The starting design is a 72-residue helical minibinder aimed at a DSBA oxidoreductase from Streptomyces.

Target sequence: MSDSSPARTDALVLDVWCELQCPDCRTALDDIRALRARYGDRLELRLRHFPLEKHKHAFAAAQAAEEALEQGKGWPYVEAVLDRVEELDHKGEPFLVEVARELGLDAEEFDTALIDGRHILIVDADQAEGKAIGVTGTPTYVIDGERLDGGKSQEGLRERIEEIADRLLGGQEA

Starting design: GDDDDDDEERRERLERILRRLRPMFERVAARARATGEDVADALRRAVRRQRGLPREFAAPVLEERREMIRAQ

The binder's first helix lies along target residues I115, D116, I120, L121 and D124, while the end of its second helix and the following loop sit around target R118. All structures and outcomes here come from computer models, with no experimental test behind them.

Each step makes several swaps in the binder and is compared with the reference, the best design so far.

## Step 1: Two helices and the loop

Problem: What does R27->K + V28->M + A46->V + R51->M do? R27 pairs with target E93 and hydrogen-bonds to the target's L114 backbone. V28 rests on target I115 and D116, A46 on D116, and R51 bonds to target E66, R118 and H119.

Solution: Predicted affinity is far lower. K27, M28 and V46 keep some similar contacts, but K27 loses the backbone bond and M51 merely grazes target L121. Methionine cannot replace arginine's polar network, which probably contributes.

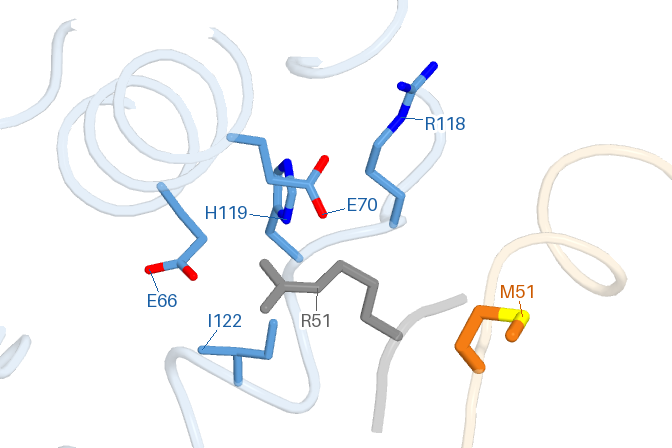
R51->M near target E66, E70, R118, H119 and I122, with the old side chain gray, the new one orange and target residues blue. In every panel, a dashed line is a polar contact in that particular model; the discussion ignores those that don't recur across predictions.

## Step 2: Positions 8 and 21

Problem: How does E8->D + L21->V fare? Both shorten a first-helix side chain. E8 has no lasting target contact, while L21 rests on target I120 and L121.

Solution: It is predicted to bind much worse, and cannot be placed reliably. Valine may be too short for that hydrophobic patch, and both new residues are poorer helix formers.

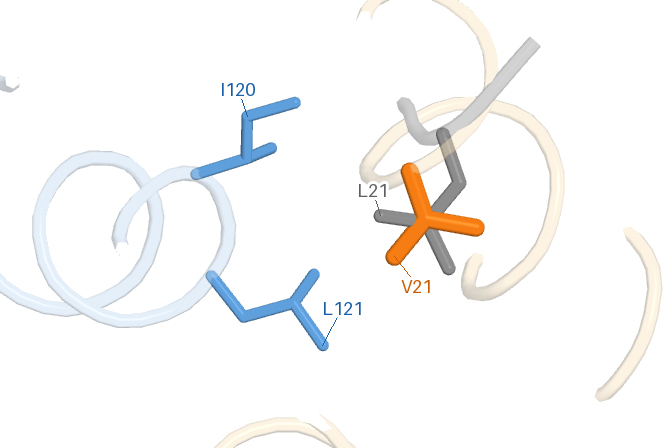
L21->V overlaid on the earlier pose, with target I120 and L121.

## Step 3: Positions 20 and 24

Problem: What happens with R20->H + M24->A? R20 lies against target F59, pairs with target D124 and hydrogen-bonds to target Q127. M24 leans on target D116.

Solution: The pair is predicted to be beneficial and becomes the reference. H20 nestles against target F59 and I120, and A24 only brushes the surface. Binder R13 now pairs with target D124, and binder R31 hydrogen-bonds to target T112. Smaller side chains may let the helix settle more snugly, though neither swap is tested alone.

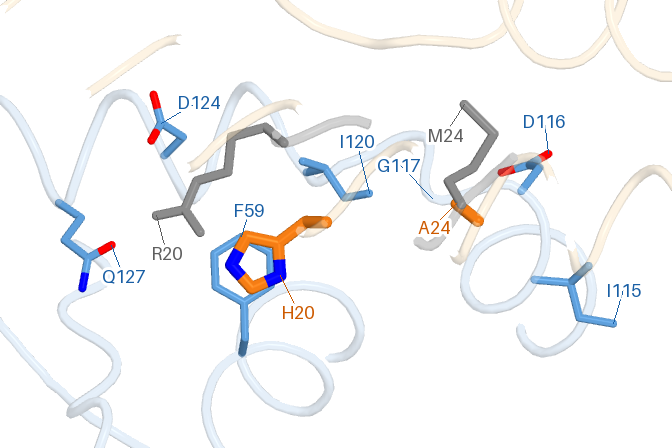
R20->H + M24->A among target F59, I115, D116, I120, D124 and Q127.

## Step 4: Positions 19 and 46

Problem: What comes of R19->S + A46->V? R19 has no steady partner on the target, and A46, in the second helix, now just skims target D116.

Solution: This variant is predicted to bind worse. Neither position gains a contact, while binder Q50 loses its bond to the target's D116 backbone and R51 stops packing on target R118. Serine and valine favor helices less than the residues they replace, which may unsettle the binder.

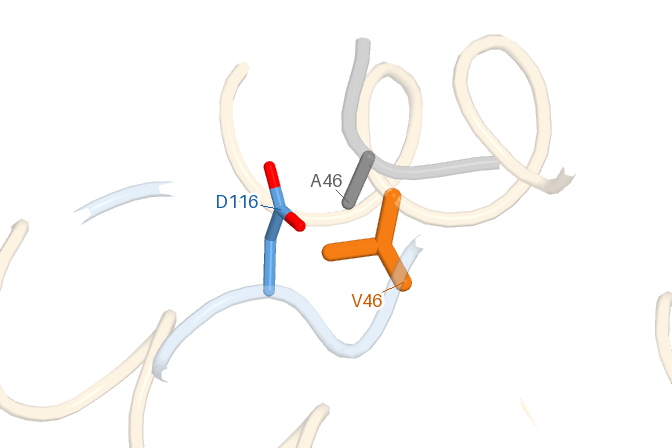
A46->V beside target D116.

## Step 5: Positions 20 and 52

Problem: What do the two leucines of H20->L + G52->L bring? H20 sits against target F59 and I120, and loop residue G52 grazes target L121 and I122.

Solution: Predicted affinity falls sharply, with no dependable pose. Leucine may fit beside target F59 less well than the flat parts of histidine or arginine, or the loop may need glycine's flexibility.

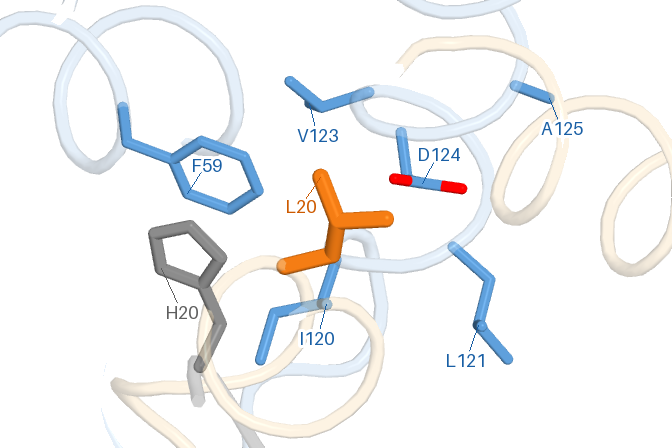
H20->L overlaid on the earlier pose, near target F59, I120, L121 and D124.

## Step 6: Positions 21 and 31

Problem: How does L21->F + R31->D play out? L21 contacts target I120, while R31 hydrogen-bonds to target T112 and lies across target I115.

Solution: The swaps are predicted to be strongly deleterious. The binder docks differently, with F21 on target L121 and D31 out of contact. The ring may not fit leucine's space, and aspartate puts a short, negative side chain near an acidic part of the target.

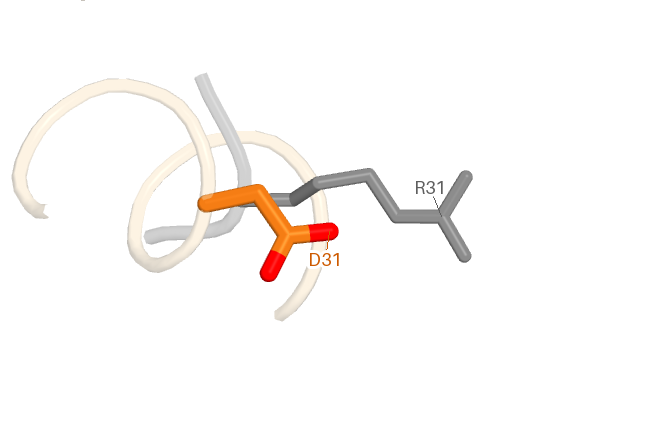
R31->D with the old binder overlaid on the new pose, and no target residue close enough to draw.

## Step 7: Positions 21 and 31 again

Problem: What about L21->P + R31->I, replacing the same leucine on target I120 and arginine on target T112 and I115?

Solution: The design is predicted to bind far worse, and its placement is uncertain. Proline probably disrupts the first helix, and isoleucine's side chain cannot form arginine's hydrogen bond.

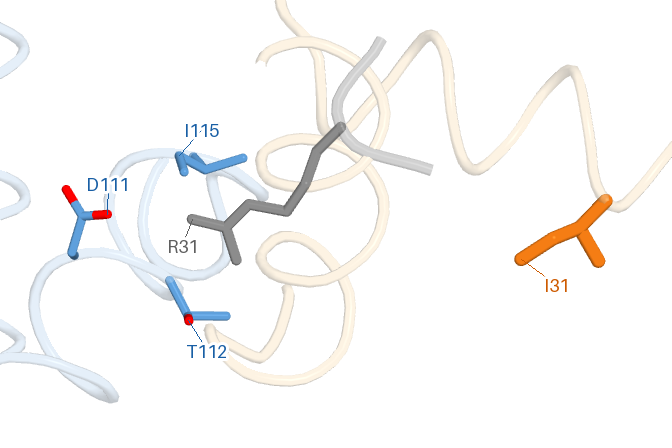
R31->I overlaid on the earlier pose, with target D111, T112 and I115.

## Step 8: Positions 27 and 50

Problem: What is the effect of R27->L + Q50->M? R27 now hydrogen-bonds to the target backbone at L114 and I115, and loop residue Q50 does so at D116 and G117.

Solution: Predicted affinity is much lower, and no convincing pose emerges. Backbone carbonyls at the end of a helix welcome hydrogen-bond donors. Neither new side chain offers one, a plausible cause.

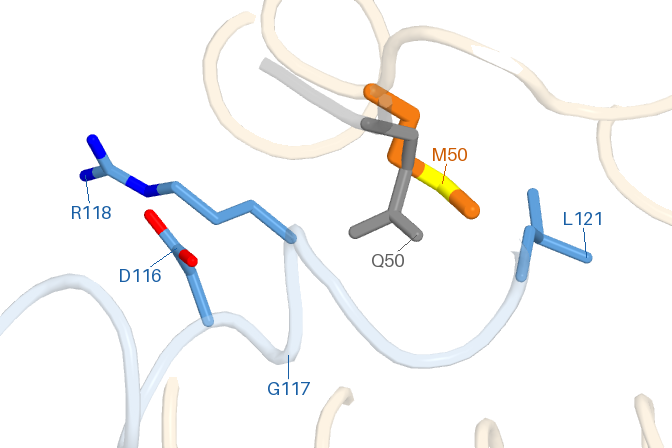
Q50->M overlaid on the earlier pose, with target D116, G117, R118 and L121.

## Step 9: Positions 27 and 51

Problem: Where does R27->I + R51->Q lead? R27 bonds to the target backbone and packs on target I115. R51 now pairs with target E70, rests on target I122 and shares a backbone hydrogen bond with target R118.

Solution: This pair is predicted to be highly deleterious, and the pose shifts. Q51 keeps those partners, but its link to target E70 is only a hydrogen bond. I27 still touches target I115 without the backbone bonds, and binder V28, R31 and P54 lose contacts. Packing alone seems a poor substitute for the arginines' polar interactions.

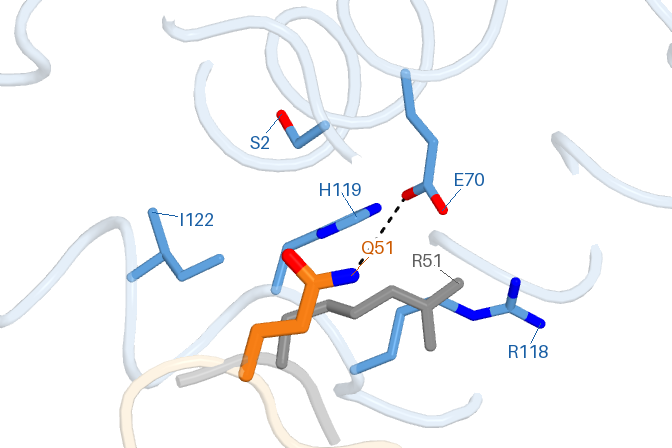
R51->Q near target E70, R118, H119 and I122.

## Step 10: Positions 21 and 49

Problem: How does L21->V + R49->M compare? L21 rests on target I120. R49, in the second helix, pairs with target D116 and lies against the like-charged target R118.

Solution: It is predicted to bind much worse, with no trustworthy pose. Methionine removes possible repulsion but also the salt bridge. Since L21->V also features in step 2, R49->M need not be the cause.

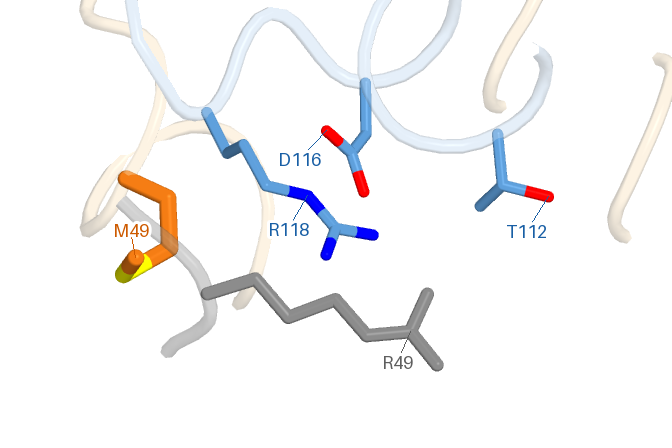
R49->M overlaid on the earlier pose, with target T112, D116 and R118.

## Step 11: First helix and loop

Problem: What follows from L21->I + R27->Q + R51->L + P54->I? L21 touches target I120, R27 bonds to the target backbone, R51 pairs with target E70, and P54 rests on target L121.

Solution: Predicted affinity drops steeply, and the binder sits differently. Q27 moves to target L121 and I54 to target I115, while I21 makes only glancing contact and L51 nothing steady. Losing both arginines may free the binder to wander.

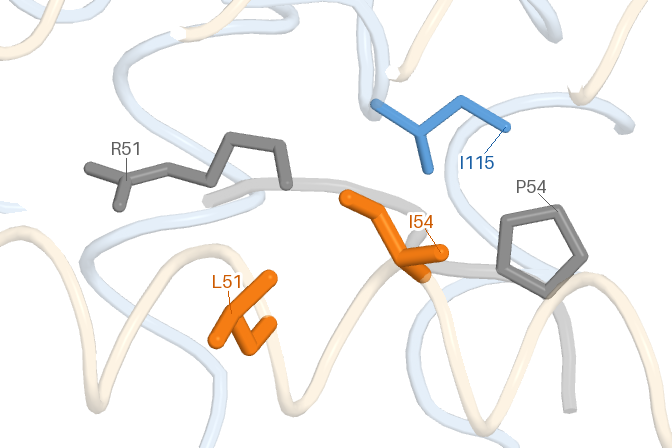
R51->L + P54->I with the old binder overlaid on the new pose, near target I115.

## Step 12: Positions 16 and 21

Problem: What does R16->L + L21->I do? R16 pairs with target D124 near the positive target K131, and L21 contacts target I120.

Solution: These swaps are predicted to be very deleterious, leaving the pose unresolved. Leucine cannot form the salt bridge, and isoleucine, though the same size as L21, branches nearer the backbone and may fit poorly.

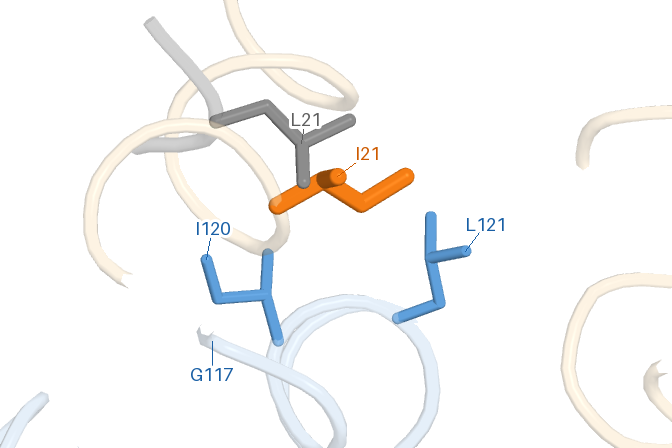
L21->I overlaid on the earlier pose, with target G117, I120 and L121.

## Step 13: Across the interface

Problem: How does R13->L + L21->M + R31->E + P54->Q turn out? On the target, R13 pairs with D124 and touches A128, L21 meets I120, R31 engages T112 and I115, and P54 covers L121.

Solution: The variant is predicted to bind far worse and has no reliable placement. Removing arginines at both ends of the helix's contact strip probably matters on this acidic surface, though four swaps obscure the cause.

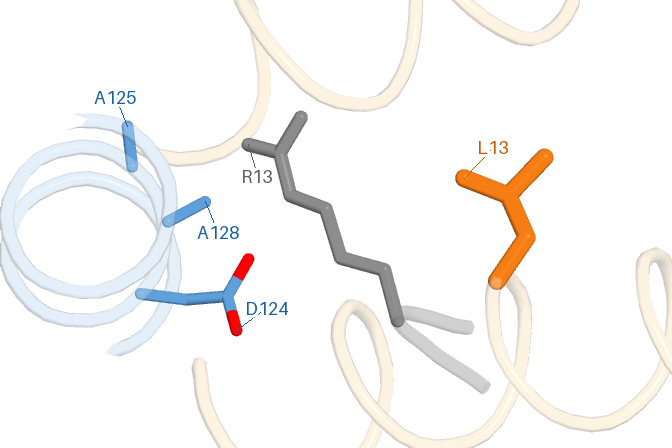
R13->L overlaid on the earlier pose, with target D124, A125 and A128.

## Step 14: Loop and chain ends

Problem: What results from G1->D + Q50->M + L53->P + E67->R? G1 and E67 make no steady target contact. Q50 bonds to the target's D116 and G117 backbone, and L53 lies on target L121.

Solution: Predicted affinity is far lower, and the model cannot settle on a pose. As in step 8, methionine removes Q50's polar tip, and proline may also distort the loop.

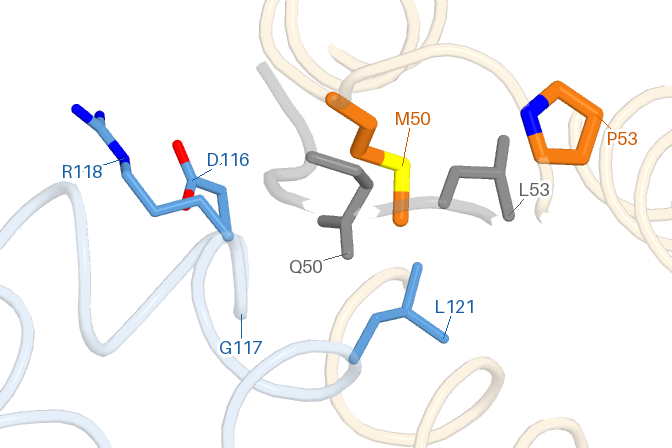
Q50->M + L53->P overlaid on the earlier pose, with target D116, G117, R118 and L121.

## Step 15: Positions 17, 53, 56 and 61

Problem: What happens with I17->V + L53->I + E56->D + V61->I? I17 rests on target L121 and D124, and L53 on L121. E56 and V61, in the third helix, have no steady target partner.

Solution: The design is predicted to bind better and becomes the reference. V17 keeps both contacts, I53 and I61 lightly brush target L121, and D56 stays clear. The hydrophobic fit around target L121 may be subtly improved, but the contacts do not explain the gain.

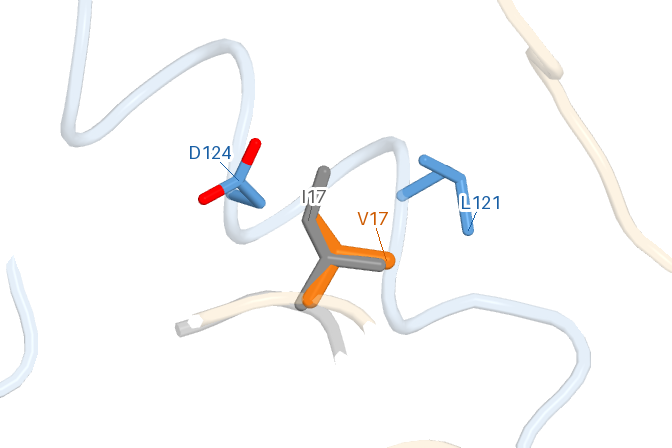
I17->V beside target L121 and D124.

## Step 16: Positions 17, 27, 49 and 50

Problem: How does V17->F + R27->S + R49->D + Q50->D fare? V17 sits on target L121 and D124, R49 pairs with target D116, and R27 and Q50 bond to the target backbone.

Solution: The set is predicted to be severely deleterious, with no credible pose. The aspartates probably repel target D116, serine may not reach the backbone, and phenylalanine may crowd target L121.

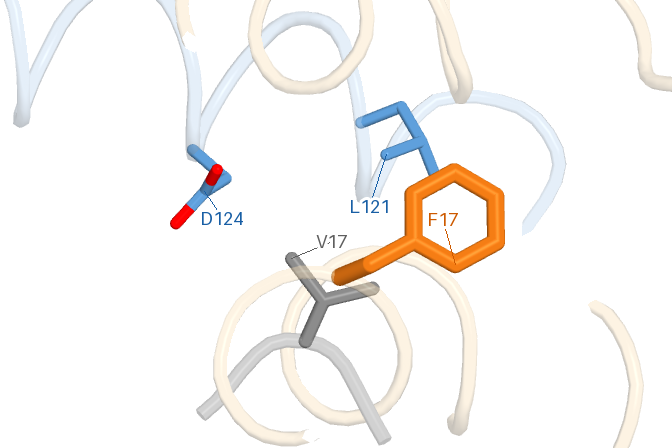
V17->F overlaid on the earlier pose, with target L121 and D124.

## Step 17: Positions 27, 28, 49 and 54

Problem: What comes of R27->K + V28->H + R49->K + P54->V? R27 bonds to the target backbone, V28 rests on target I115 and D116, R49 pairs with target D116, and P54 touches target L121.

Solution: It is predicted to bind much worse, in a different pose. K27, H28 and K49 hold no steady contact, and V54 moves to target G117. Both lysines preserve charge, so arginine's broader hydrogen bonding or valine's compact shape at 28 may matter.

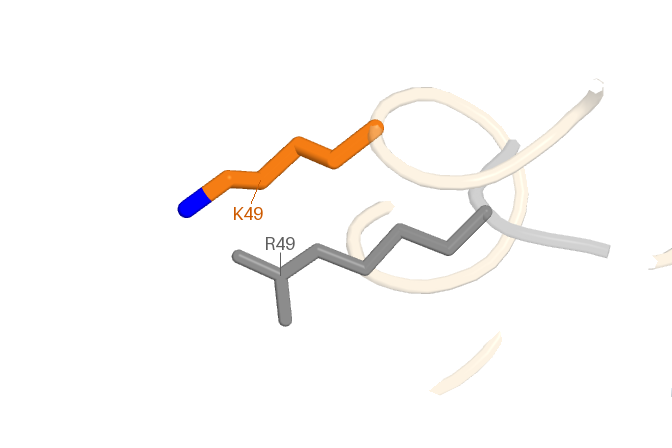
R49->K with the old binder overlaid on the new pose, and no target residue close enough to draw.

## What this target wants

The best design comes from step 15 and carries I17->V + R20->H + M24->A + L53->I + E56->D + V61->I. Its predicted affinity is far higher than the start's, and its interface is modelled with confidence.

Final design: GDDDDDDEERRERLERVLRHLRPAFERVAARARATGEDVADALRRAVRRQRGIPRDFAAPILEERREMIRAQ

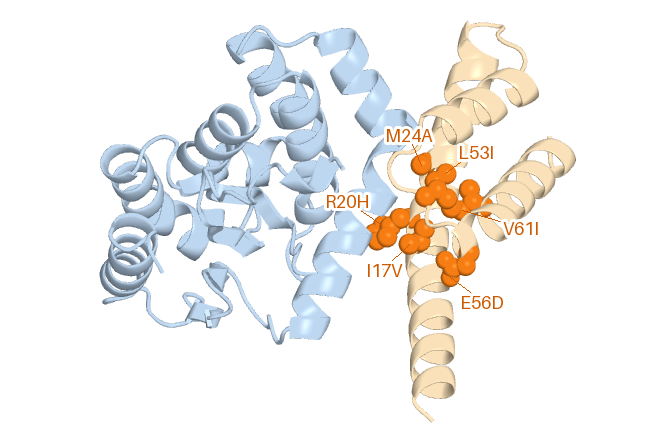
The whole final complex, with the target pale blue, the binder pale orange and side chains that differ from the start as orange spheres.

The predictions favor a close-fitting hydrophobic center. Binder V17, L21, V28, P54 and F57 cover target I115, I120 and L121, while binder H20 meets target F59, with a small alanine nearby at 24. Every variant replacing L21 is predicted to bind far worse, although each carries other swaps too.

Around that center, they favor long hydrogen-bond donors. Binder R13 and R16 pair with target D124, R49 with target D116, and R51 with target E70. Binder R31 reaches target T112, and R27 and Q50 grip the target backbone from L114 to G117.

The predictions argue against replacing those donors with hydrophobic or acidic residues, and give no support to lysine as a stand-in for arginine. They also suggest avoiding bulky rings at binder positions 17 and 21 and proline within the first helix. Since no swap is tested alone, these preferences remain inferences from combinations.